Mutating a helical minibinder against a Rhizoctonia solani lectin domain

A methionine projects from a loop of the target, a ricin B lectin domain-containing protein from Rhizoctonia solani, and meets two helices of a 68-residue minibinder. Every structure and outcome here is predicted by a model, and none is measured.

Target sequence: MASLAPGQYFIRAVSQKDPGSDLFATHQGPGNQVEVAPRGAGPQVWEVTPASDQGGHNIRPIELNNLDSAYLRNMMNGTVILGDRQFLRVNAQDGYYNIWGPYRGGTYGAPDWIGVIDGKLVQRTQHDPPPSLDSYLWEFIPA

Starting binder: GRITPHDVEKMNEALFEFDHAVITSEEFAGMSEREQRSFRRGVGDLFKVIFRLYKRAVKAEAEEKARQ

Here is the predicted structure of the unmutated complex.
């Protein structure tokens, strides 16, 4: 599966625990934790751009793409918010994509998975896909 | 002054970007396996220090708030 191209996307949470779910990353404004919600329930279109010539991705809502402080980012407290620009890694996995944030401590080499718990985007550091996450893979659907 | 949790967030991100830039470079790929392992170990130790700083900064901030 190819590297994710720059573009505008809906970002759907892929859930094995609830295969009937159709939930999308939905921001709550700058500084606030990102959630998942049904399509159309809130702002859900994200612009993906290269973070650098050496790889990585920046992700931010299209309607706030004029703000330097409205990027998808993880925090060392384990939450995922809109905030200052952050280098993210978006990697093809299992027919979908993972999203790995900055390493927040613990064992070097363990991915920092961006996923969902109870409808909210969180980060967990674990070598294997974390069983504590309701979902940890994402479908990027061109908007 | 005191290192805040926000300061540590910035340090962690800077180290993450540094690590990524090195491990994806042609120069790193040309290093021996021993040299690559040494680099990974050193960066790993730095991430551990940063996380300890984060925990201390959060604790200090919480203690200051509790005294108010």
């Amino acid at each position: 599966m190819a590297s994710l191209a720059p573009g505008q996307y809906f970002i759907r949470a892929v859930s094995q625990k609830d295969p009937g779910s159709d939930l999308f990353a939905t921001h709550q404004g700058p500084g606030n934790q990102v959630e998942v919600a049904p399509r159309g329930a809130g702002p859900q279109v994200w612009e993906v751009t290269p973070a650098s010539d050496q790889g990585g991705h920046n992700i931010r809502p299209i309607e706030l793409n004029n703000l330097d402080s409205a990027y998808l980012r993880n925090m060392m407290n384990g939450t995922v918010i809109l905030g200052d620009r952050q280098f993210l890694r978006v990697n093809a996995q299992d027919g979908y994509y993972n999203i790995w944030g900055p390493y927040r401590g613990g064992t070097y080499g363990a991915p920092d998975w961006i996923g969902v718990i109870d409808g909210k985007l969180v980060q967990r550091t674990q070598h294997d896909p974390p069983p504590s996450l309701d979902s940890y893979l994402w479908e990027f659907i061109p908007a | 002054g005191r290192i805040t949790p926000h300061d540590v967030e910035k340090m962690n991100e800077a180290l993450f970007e540094f690590d990524h830039a090195v491990i994806t470079s042609e120069e790193f790929a040309g290093m021996s396996e021993r040299e690559q392992r040494s680099f990974r170990r050193g960066v790993g130790d730095l991430f551990k220090v940063i996380f300890r700083l984060y925990k201390r900064a959060v604790k200090a901030e919480a203690e200051e708030k509790a005294r108010q």

That methionine is target Met76. Binder helix 1 runs from it past target Arg73 to Phe87 and Arg89, while helix 3 lies along the target loop spanning Tyr103 to Tyr108. Each candidate mutates the baseline, the best binder so far, and is compared with it.

Glu9His replaces a helix 1 glutamate that rests against target Met75 and Met76 and hydrogen bonds to the Met76 backbone. The candidate underperforms in silico and cannot be placed reliably on the target. A shorter, stiffer histidine may be unable to reproduce that hydrogen bond.

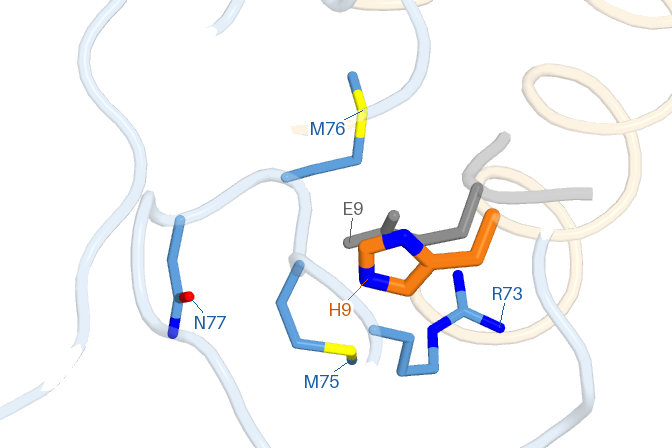
Glu9His, with the old side chain gray, the new one orange, and target Arg73, Met75, Met76 and Asn77 blue. Dashes in these pictures mark polar contacts in a single prediction; the text counts only contacts that most of the models share.

Val8Ser/Tyr54Gln changes residues that flank target Met76 from helices 1 and 3, with the tyrosine also hydrogen bonding to the target Asn77 backbone. Predicted affinity decreases sharply, and the binding geometry becomes uncertain. Smaller polar groups probably cover the methionine poorly, although the two effects are not separated.

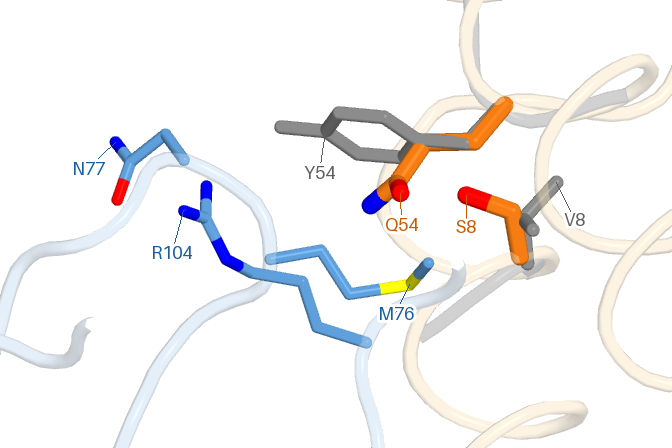
Val8Ser/Tyr54Gln overlaid on the baseline pose, near target Met76, Asn77 and Arg104.

Asn12Ile alters a helix 1 residue that touches target Met76 and hydrogen bonds to the target Tyr103 backbone. It is predicted to impair binding severely, leaving no dependable model of the complex. Isoleucine's side chain cannot hydrogen bond, so it may strand a polar backbone group without a partner.

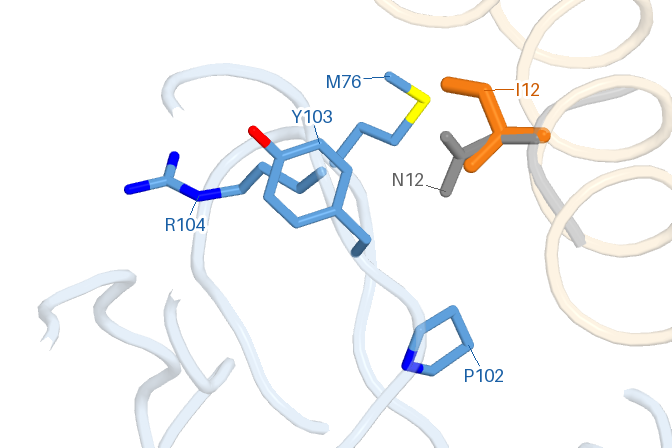
Asn12Ile overlaid on the baseline pose, near target Met76 and Tyr103.

Glu9Arg/Phe16Leu reverses the charge beside target Met75 and Met76 and replaces a helix 1 ring nestled among target Phe87, Arg89, Gly101, Pro102 and Tyr103. This candidate underperforms badly in silico, and its placement is unresolved. Leucine may underfill the pocket, arginine may be repelled by nearby target Arg73, or both.

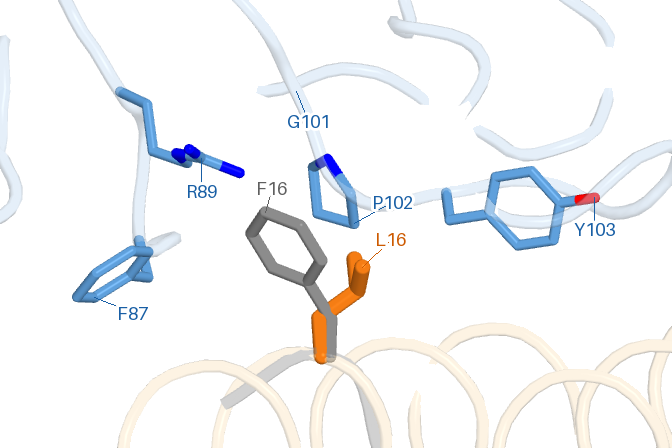
Phe16Leu overlaid on the baseline pose, among target Phe87, Arg89, Pro102 and Tyr103.

Asn12Gln keeps the amide that sits between target Met76 and the Tyr103 backbone but extends it by a carbon. Predicted affinity decreases, and no clear docking emerges. Together with the isoleucine result, this suggests that the position needs both polarity and asparagine's reach.

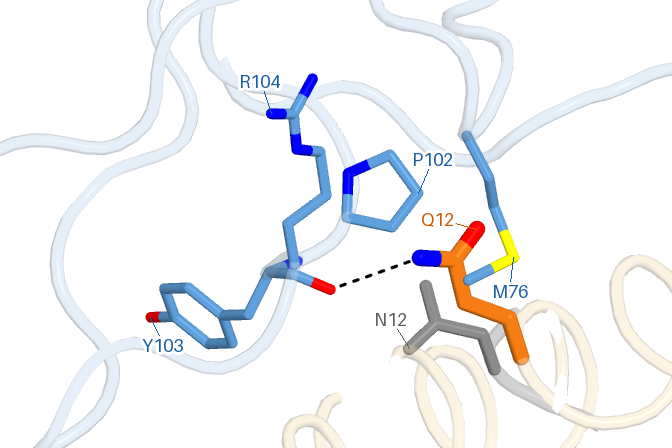
Asn12Gln beside target Met76, Pro102, Tyr103 and Arg104.

Phe47Tyr adds a hydroxyl to the helix 3 ring lying against target Tyr103. The candidate outperforms the baseline in silico and replaces it. The ring contact persists, while binder Phe16 gains contact with target Trp100 and binder His20 hydrogen bonds to target Arg89. The hydroxyl has no evident partner, so the benefit may come from a small shift in seating.

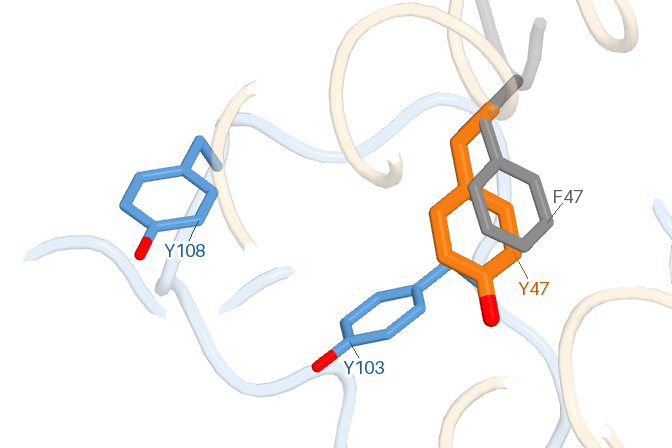
Phe47Tyr beside target Tyr103 and Tyr108.

Phe16Ile/Arg40Ile replaces the ring in the pocket between target Phe87 and Tyr103, along with a helix 3 arginine that leans on target Tyr108. The pair is predicted to impair binding, and its contacts cannot be assigned with confidence. As with leucine, an aliphatic residue 16 may fill the pocket poorly, but the second mutation could also contribute.

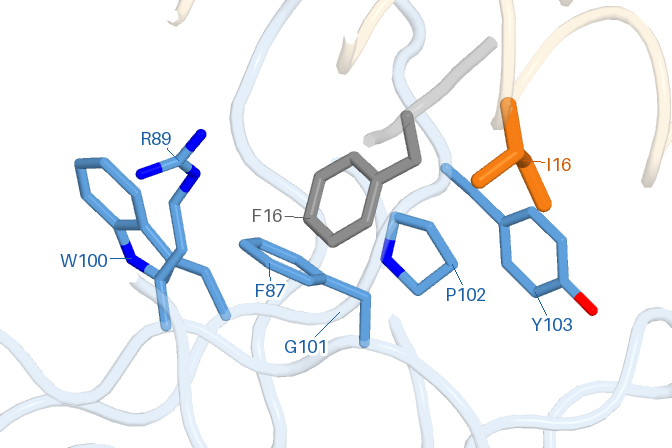
Phe16Ile among target Phe87, Arg89, Trp100 and Tyr103.

Glu9Asn/Gly44Glu removes the glutamate beside target Met76, which in this baseline also forms a salt bridge with target Arg73, and enlarges a helix 3 glycine that grazes target Tyr108. Predicted affinity decreases steeply, with no trustworthy arrangement of the chains. A lost charge pair and crowding near the tyrosine are both plausible causes.

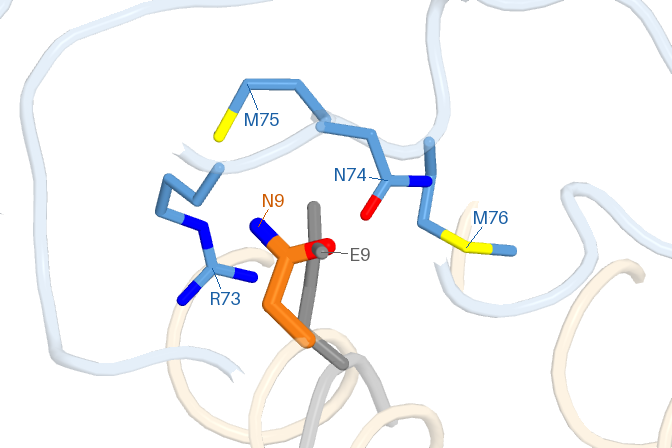
Glu9Asn beside target Arg73, Asn74, Met75 and Met76.

Tyr47Arg exchanges the ring on target Tyr103 for a long, positive side chain. It underperforms in silico. Yet the arginine touches target Tyr103 and Gly105, hydrogen bonds to the target backbone at Gly105 and Thr107, and pairs with target Asp112. Among other shifts, binder Phe16 loses target Trp100. The new polar contacts may not repay the cost of ordering arginine and stripping away its water.

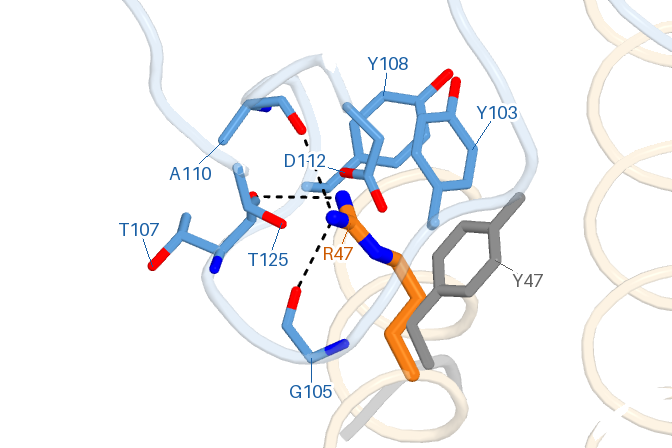
Tyr47Arg with target Tyr103, Gly105, Thr107 and Asp112.

Phe16Trp/Phe51Trp enlarges both the ring between target Phe87 and Tyr103 and a helix 3 ring that meets target Met76, Arg104 and Gly105. Predicted affinity increases, and both mutations join the baseline. Binder Trp16 keeps most of the pocket contacts and adds a hydrogen bond to the target Phe87 backbone, while Trp51 keeps the same neighbors. Binder Tyr54 regains its bond to target Asn77, though binder Glu17 slips off target Phe87. Larger rings probably fill the interface better, but neither can be credited alone.

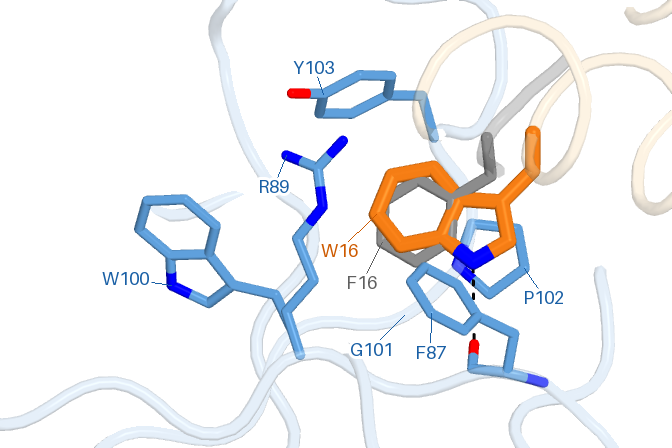
Phe16Trp among target Phe87, Arg89, Pro102 and Tyr103.

Val8Ala trims a side chain resting on target Met76. Predicted affinity is essentially unchanged, so valine stays. Alanine only brushes the methionine, suggesting that this contact is dispensable and that the earlier Val8Ser/Tyr54Gln loss owes more to the missing tyrosine or to serine's polarity.

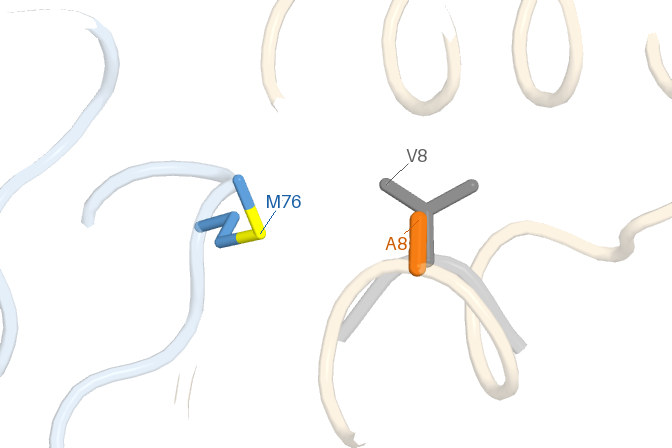
Val8Ala beside target Met76.

Glu9Tyr/Ala21Pro replaces the glutamate bonded to the target Met76 backbone and a helix 1 alanine just within reach of target Gln54. The candidate underperforms by a wide margin in silico. Tyrosine hydrogen bonds to target Asn74 and Gln86, and proline settles against target Gln54, but the bonds to the target backbone at Met76 and Asn77 disappear. Proline may distort the helix, and the bulky tyrosine may displace its neighbors.

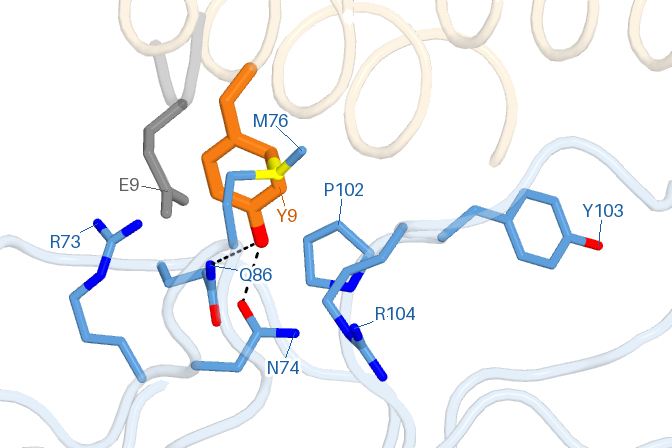
Glu9Tyr with target Arg73, Asn74, Met76 and Gln86.

Glu13Ile/Ile23Leu, both in helix 1, removes a salt bridge to target Arg73 and a hydrogen bond to target Gln86, and reshapes a residue skimming target Arg89 and Tyr108. It matches the baseline in silico and is not kept. Both new side chains make only glancing contact, but binder Glu17 now pairs with target Arg85 and lies against target Phe87, perhaps offsetting the loss.

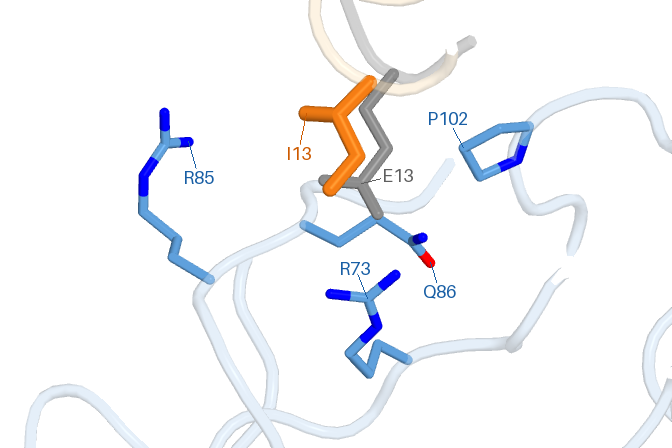
Glu13Ile near target Arg73, Arg85 and Gln86.

Glu9Asp/Glu17Ser shortens the acid on target Met75 and Met76 and removes another that lightly touches target Phe87. Predicted affinity decreases. Aspartate forms a salt bridge with target Arg73 but gives up the methionine contacts and the backbone bond, while serine stays marginal. Charge alone seems insufficient at position 9, although the loss of binder Glu17 may matter too.

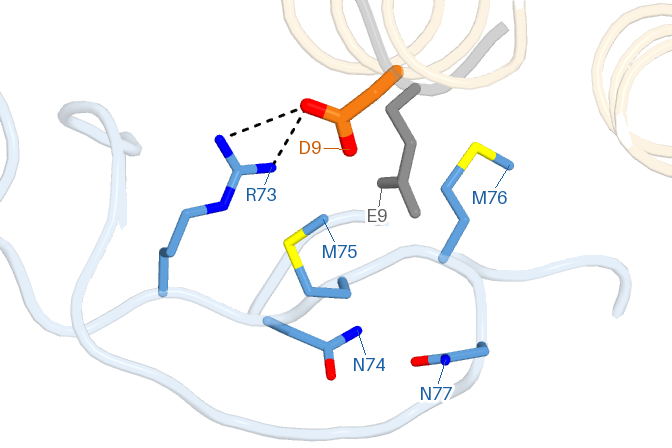
Glu9Asp beside target Arg73, Met75 and Met76.

Ala21Ser adds a hydroxyl where the binder grazes target Gln54. Predicted binding holds steady, and alanine is retained. Serine is just as peripheral, which probably explains the tolerance.

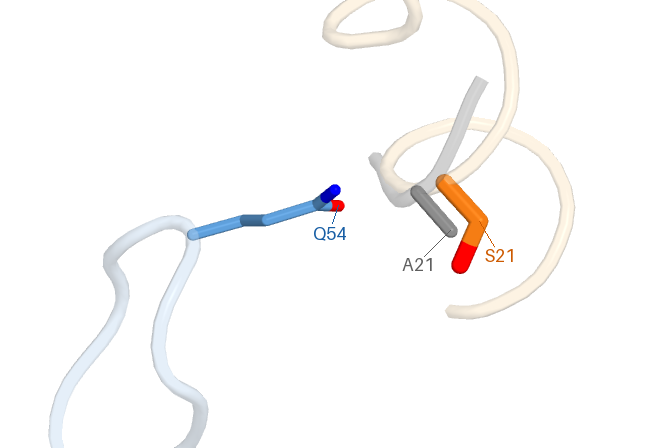
Ala21Ser beside target Gln54.

Glu13Asp shortens the acid that engages target Arg73 and Gln86. It is predicted to improve binding and becomes the baseline. Aspartate preserves both interactions, while binder Glu17 gains a salt bridge with target Arg85 and contact with target Phe87. The isoleucine candidate shows the same Glu17 gains, so the advantage may lie in having them without sacrificing the polar contacts at position 13.

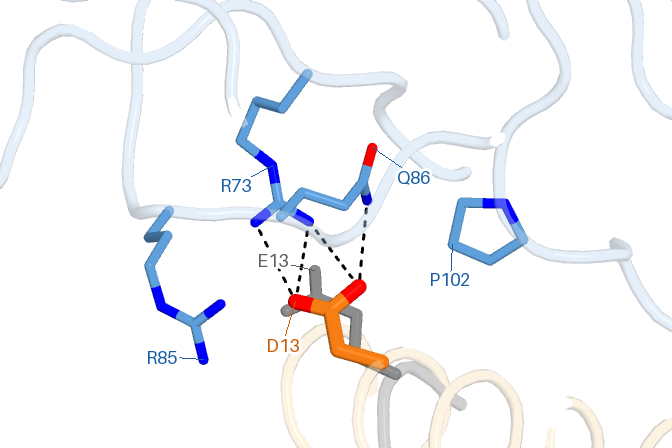
Glu13Asp near target Arg73, Arg85 and Gln86.

The best design overall carries Glu13Asp/Phe16Trp/Phe47Tyr/Phe51Trp. It far outperforms the starting binder in silico, and its interface is modelled with confidence.

Final binder: GRITPHDVEKMNDALWEFDHAVITSEEFAGMSEREQRSFRRGVGDLYKVIWRLYKRAVKAEAEEKARQ

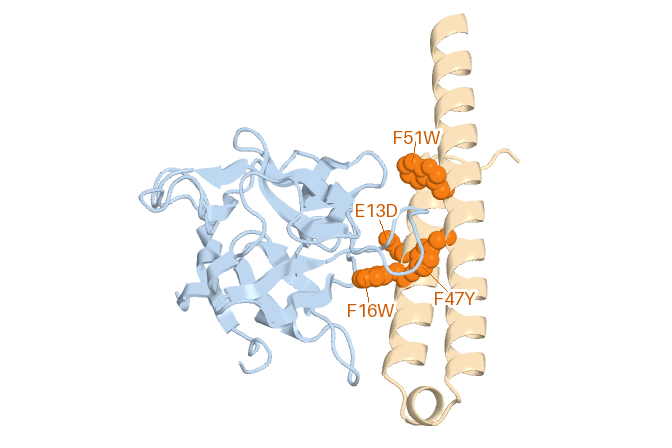
The final complex, with the target pale blue, the binder pale orange, and side chains that differ from the start as orange spheres.

The predictions favor a binder that surrounds target Met76 and hydrogen bonds to the loop backbones nearby, using Glu9, Asn12 and Tyr54. They favor large aromatics, with binder Trp16 between target Phe87 and Tyr103, Tyr47 against target Tyr103, and Trp51 over target Met76, Arg104 and Gly105. Binder acids Asp13 and Glu17 complement target Arg73 and Arg85, and length appears to matter: glutamate at position 9, aspartate at 13. Binder positions 8, 21 and 23 seem to tolerate conservative changes. The predictions disfavor replacing Glu9 or Asn12 and putting arginine at 47. On the weaker evidence of paired mutations, they also disfavor aliphatic residues at 16, glutamine at 54, glutamate at 44 and proline at 21.